# Substitutions in a minibinder against Sarcocystidae calmodulin

A phenylalanine at the end of a helix marks the site considered here on calmodulin from Sarcocystidae. Its aromatic ring belongs to a hydrophobic patch bordered by acidic side chains, and a 92-residue minibinder faces this surface with two helices.

Target sequence: MSSDADIQMAFQDCSEGSKIPAAKVGAAARLAGASPSNGEVAEFAGKMSGGVDLAAFKTFCNATQHKDDDPNDLKELFKAADIGGSGKIGRTAMKNILQGFGEPLTDAEFEAIAKDFLRDNGENVDYAAMMAAIIQS

Starting binder sequence: SRRRLSAAEESREARWENFLGGLYEIVKELDPDDEEVLERKLEALKKILKKKFDFDDEELEDVDEFMDKVAKGEGPDLDDFLDDIRRKRRRR

All structures and binding outcomes described here come from computation, and none has been measured. Each variant is compared with the parent sequence, meaning the best design up to that point.

## K52M

Lys52, in the binder's second helix, forms a salt bridge with target Asp69 and lies against target Phe101, hydrogen bonding to its backbone. With methionine in its place, predicted affinity decreases, and lysine stays. The variant cannot be placed reliably on the target. Methionine has similar reach but no charged amino group, so the loss of the polar contacts is a plausible cause.

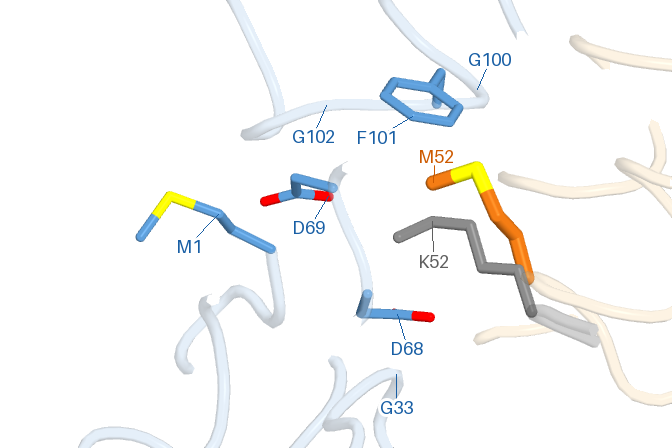
K52M laid onto the parent's pose, with the old side chain in gray, the new one in orange, and target residues including Asp69 and Phe101 in blue. In every panel, a dashed line is a polar contact in that particular model; the text goes by what most predictions agree on, which may be fewer bonds.

## A44P

Binder Ala44, also in the second helix, rests on target Leu77. Proline increases predicted affinity and enters the parent sequence. Its ring meets target Glu76 and Ala80 as well as Leu77, while binder Lys41 loses contact with target Ala81. Proline often strains a helix, but here the broader packing appears to outweigh that cost.

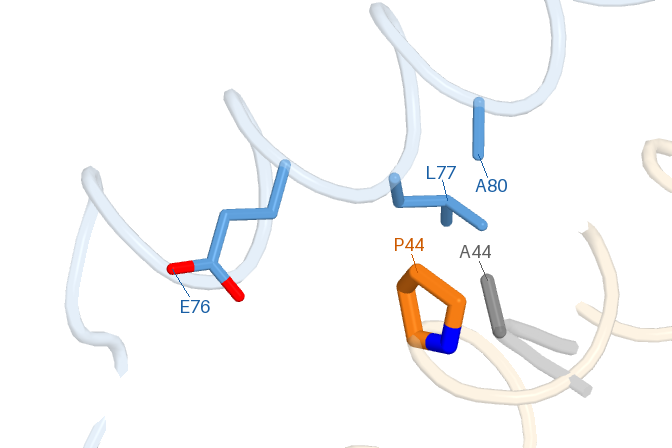
A44P beside target Glu76, Leu77 and Ala80.

## G22R and K52R

Arginine replaces both binder Gly22, a first-helix residue that grazes target Ala93, Asn96 and Ile97, and Lys52, the partner of target Asp69 and Phe101. Predicted affinity decreases sharply, and neither substitution is kept. No dependable bound structure emerges. Arginine might crowd the target helix at position 22 or disturb the polar geometry at 52, and this variant cannot separate the two effects.

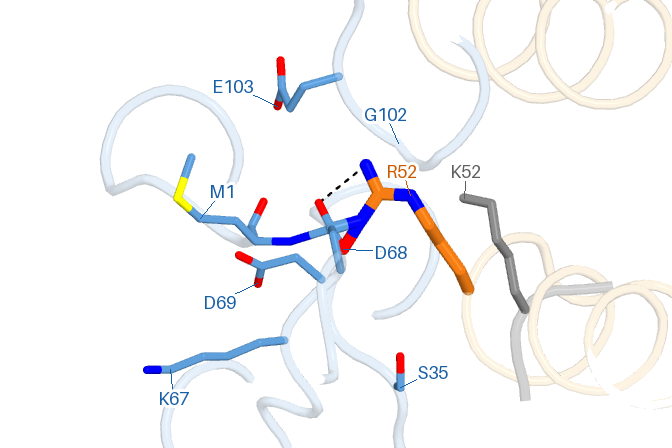
K52R near target Asp68, Asp69, Gly102 and Glu103.

## S11A

Ser11, in the binder's first helix, has no persistent contact with the target. Substituting alanine leaves predicted affinity about the same, so the parent sequence stands. Alanine also finds no partner. A salt bridge between binder Lys47 and target Glu76 disappears, apparently at little cost.

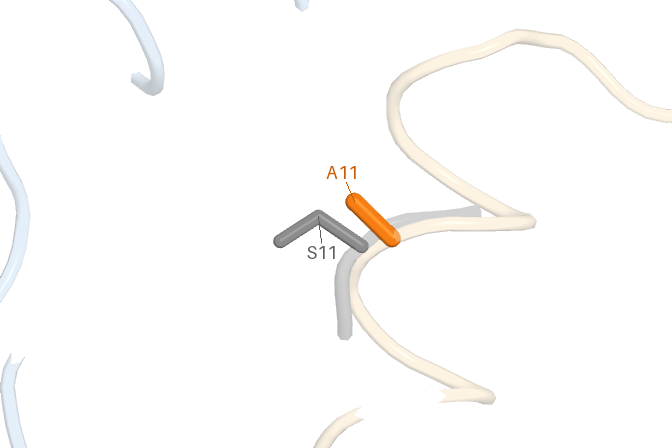
S11A, with the parent laid onto the new pose and no target residue close enough to draw.

## D54N

Binder Asp54, a loop residue without a steady target partner, becomes asparagine. There is no appreciable change in predicted affinity, and aspartate is retained. The new amide only brushes target Ser37, probably too lightly to matter.

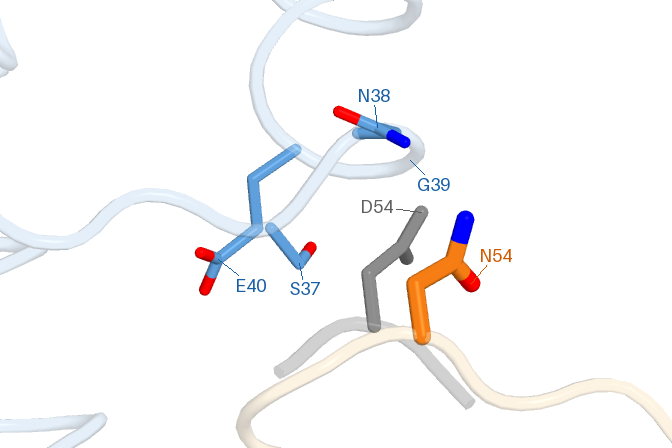
D54N near target Ser37, Asn38, Gly39 and Glu40.

## K41A

From the binder's second helix, Lys41 lies across target Ala80 and Ile83. Shortening it to alanine increases predicted affinity, and the substitution is carried forward. Ala41 makes only marginal contact with target Leu77, Ala80 and Ala81. Elsewhere, binder Leu23 loses its packing against target Leu77 and Ile97, as does binder Ile48 against target Phe101. These losses do not explain the gain, although a small neutral residue may suit this nonpolar patch better than a long charged one.

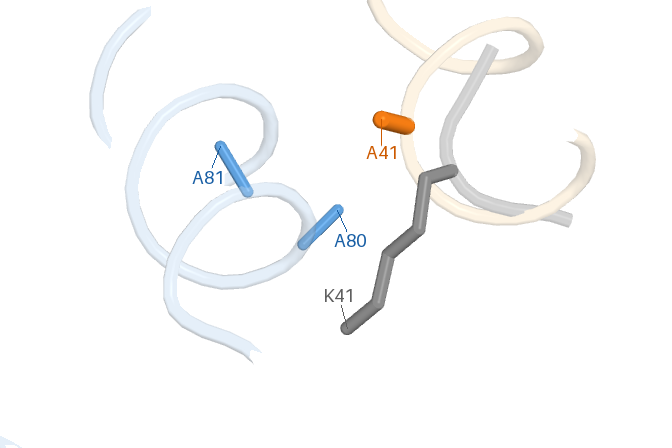
K41A beside target Ala80 and Ala81, with the parent laid onto the new pose.

## S11A and L45G

This variant pairs alanine at binder Ser11, which has no lasting target contact, with glycine at Leu45, a second-helix residue that skims target Leu77. The result is a large increase in predicted affinity, and both substitutions join the parent sequence.

Ala11 still lacks a partner and Gly45 still only skims Leu77, but the first helix engages differently. Binder Arg15 and Glu29 gain hydrogen bonds to the backbones of target Gly100 and Gly90, respectively, and binder Leu23 returns to Leu77. Meanwhile, binder Phe19 gives up target Gly100 and Phe101, and binder Ile26 gives up target Ala93. Since S11A alone is neutral in an earlier parent, L45G is the likelier cause, perhaps because removing bulk lets the helices settle differently.

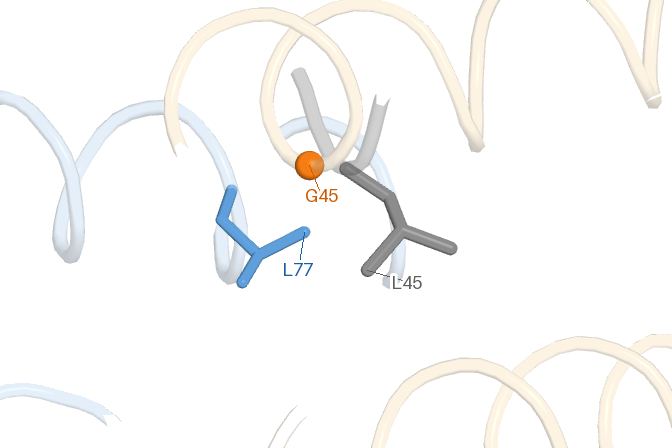
L45G beside target Leu77.

## R15S and I26F

Two residues of the binder's first helix change together. Arg15, which hydrogen bonds to the backbone of target Gly100 and Phe101, becomes serine, and Ile26, which rests on target Ala81, becomes phenylalanine. Predicted affinity decreases greatly, and the pair is discarded.

The binder shifts on the target. Ser15 scarcely reaches target Gln99 and Gly100, whereas Phe26 nestles among target Leu77, Phe78, Ala81, Ile89, Ala93 and Ile97. The lost hydrogen bonds, displacement by the ring, or both could be responsible. Extensive packing by one residue need not improve the interface as a whole.

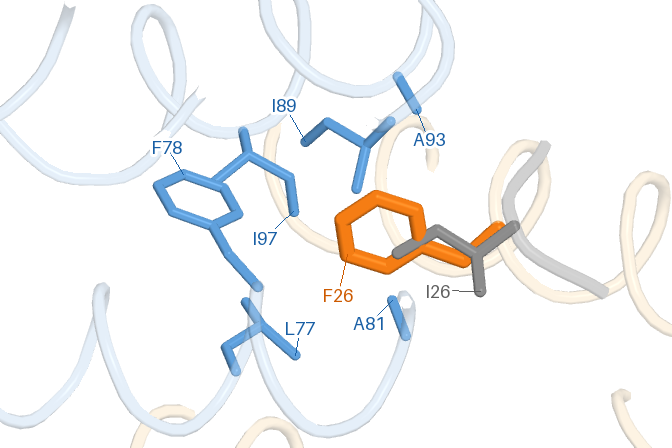
I26F among target Leu77, Phe78, Ala81, Ile89, Ala93 and Ile97.

## E25L

Glu25, in the binder's first helix, leans on target Thr92 and Ala93. With leucine, predicted affinity is essentially unchanged, and glutamate stays. Leucine touches the same residues, and binder Leu23 gains contact with target Ile97. The packing at position 25 seems to need side-chain carbons more than charge.

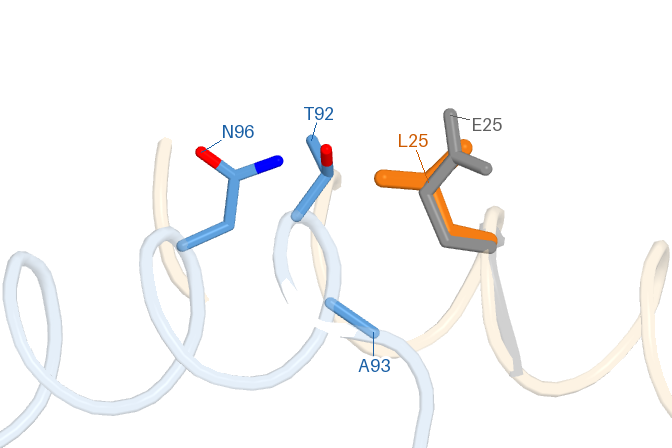
E25L near target Thr92, Ala93 and Asn96.

## P44A

Binder Pro44, which contacts target Glu76, Leu77 and Ala80, reverts to alanine. A decrease in predicted affinity follows, so proline remains. Alanine keeps only Leu77. Binder Ile26 picks up that target residue as Leu23 loses it, and binder Glu29 loses its hydrogen bond to target Gly90. The comparison now favors proline in two backgrounds, supporting a role for its wider footprint.

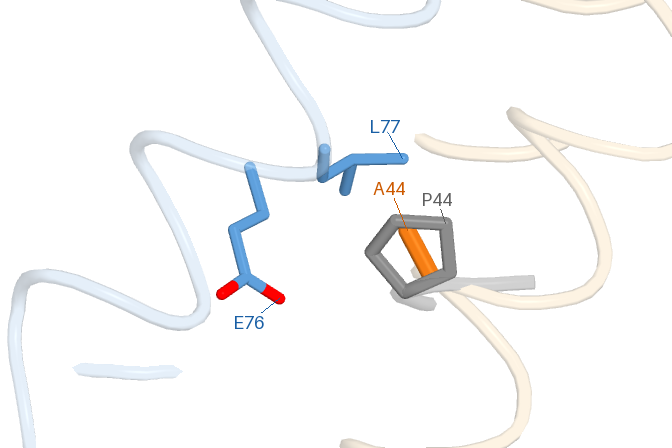
P44A beside target Glu76 and Leu77, with the parent laid onto the new pose.

## L23M and K51L

Methionine replaces binder Leu23, which meets target Leu77 from the first helix, and leucine replaces binder Lys51, which forms a salt bridge with target Asp73 from the second. Together they decrease predicted affinity, and neither is adopted. Met23 only grazes target Ile97, and Leu51 only grazes target Asp68. The lost packing and the lost charge pair may each contribute.

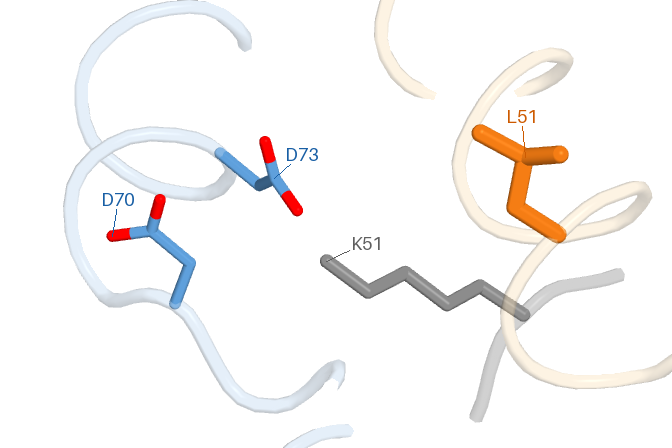
K51L near target Asp70 and Asp73.

## A41S

Binder Ala41, in faint contact with target Leu77 and Ala80, becomes serine. Predicted affinity holds about level, and the parent sequence keeps alanine. Serine hydrogen bonds to the backbone of Ala80, a gain that may merely repay the cost of drawing its hydroxyl away from water.

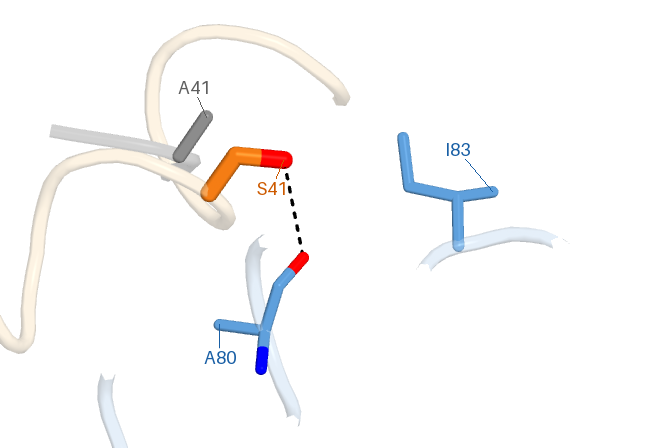
A41S near target Ala80 and Ile83.

## V37Y

Val37, in the binder's second helix, sits against Ile83 in a target loop. Tyrosine makes little difference to predicted affinity and is not kept. It preserves the Ile83 contact, suggesting room for a larger residue, although binder Arg15 and Glu29 lose their respective hydrogen bonds to target Phe101 and Gly90.

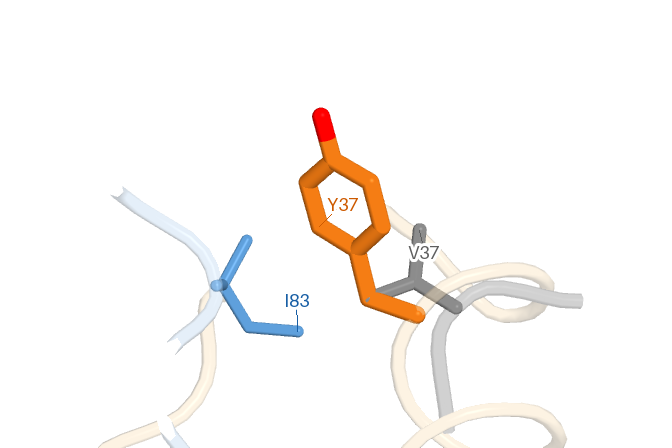
V37Y beside target Ile83, with the parent laid onto the new pose.

## I48W

Binder Ile48, in the second helix, fits against target Asp73 and Phe101. When it becomes tryptophan, predicted affinity decreases steeply, so isoleucine stays. Tryptophan retains both partners, but hydrogen bonds to the target backbone vanish: binder Arg15 to Gly100, Glu29 to Gly90, and Lys52 to Phe101. The bulky indole probably props the surfaces apart.

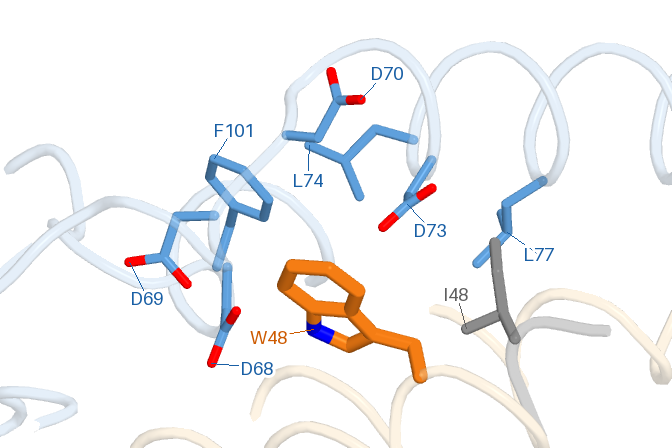
I48W among target residues including Asp73, Leu74, Leu77 and Phe101.

## G22L

Binder Gly22, lightly touching target Ala93, Asn96 and Ile97, now changes alone, to leucine. This brings a large decrease in predicted affinity, and glycine is retained. The variant has no reliable bound arrangement. The target helix likely passes too close to admit a large side chain, which would also fit the earlier variant containing G22R.

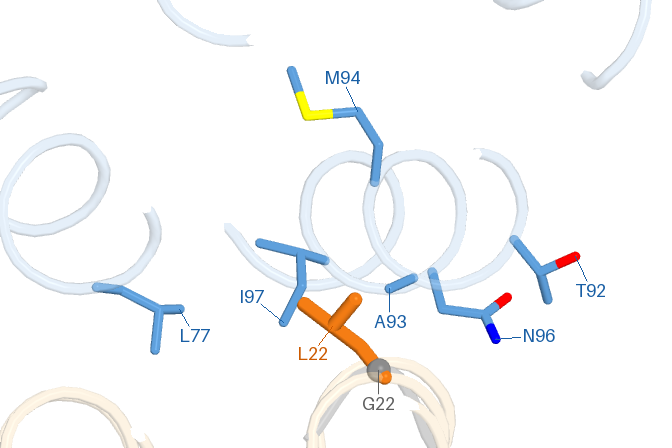
G22L laid onto the parent's pose, near target Ala93, Asn96 and Ile97.

## A8T

Ala8, early in the binder's first helix, makes no sustained target contact. Threonine leaves predicted affinity much as it is and is not adopted. It too has no partner, consistent with a position outside the interface.

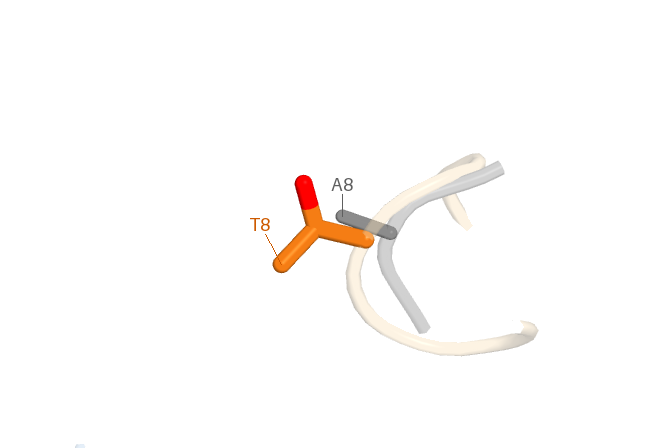
A8T, with the parent laid onto the new pose and no target residue near enough to show.

## The design with S11A, K41A, A44P and L45G

The best design overall carries these four substitutions, and its predicted affinity is far higher than that of the starting binder.

Final binder sequence: SRRRLSAAEEAREARWENFLGGLYEIVKELDPDDEEVLERALEPGKKILKKKFDFDDEELEDVDEFMDKVAKGEGPDLDDFLDDIRRKRRRR

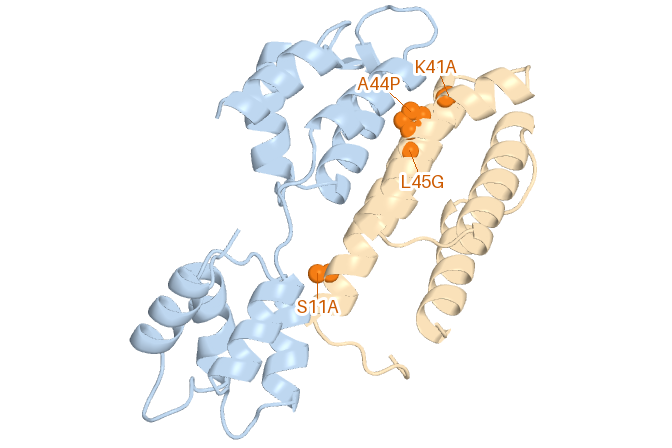
The final complex, with the target in pale blue, the binder in pale orange, and side chains that differ from the start as orange spheres.

The predictions favor a closely fitting hydrophobic center. In the confidently modelled final interface, binder Phe19, Leu23, Ile26 and Ile48 cover target Leu77, Ala81, Ile97 and Phe101, while binder Leu30 and Val37 meet target Ile83. Proline is preferred over alanine at binder position 44, opposite target Glu76, Leu77 and Ala80.

Around this center, the favored design uses long polar side chains. Binder Lys47, Lys51 and Lys52 pair with the acidic edge formed by target Asp69, Asp73 and Glu76, and binder Arg15, Glu29 and Lys52 hydrogen bond to the target backbone.

Small residues also appear to matter: the predictions favor glycine at binder position 22, probably glycine at 45, and alanine or serine at 41. Positions 8, 11, 25, 37 and 54 tolerate the substitutions tried. The models argue against large side chains at 22, tryptophan at 48 and methionine at 52. They also suggest caution in replacing Arg15, Leu23, Ile26 or Lys51, although that evidence comes only from paired substitutions.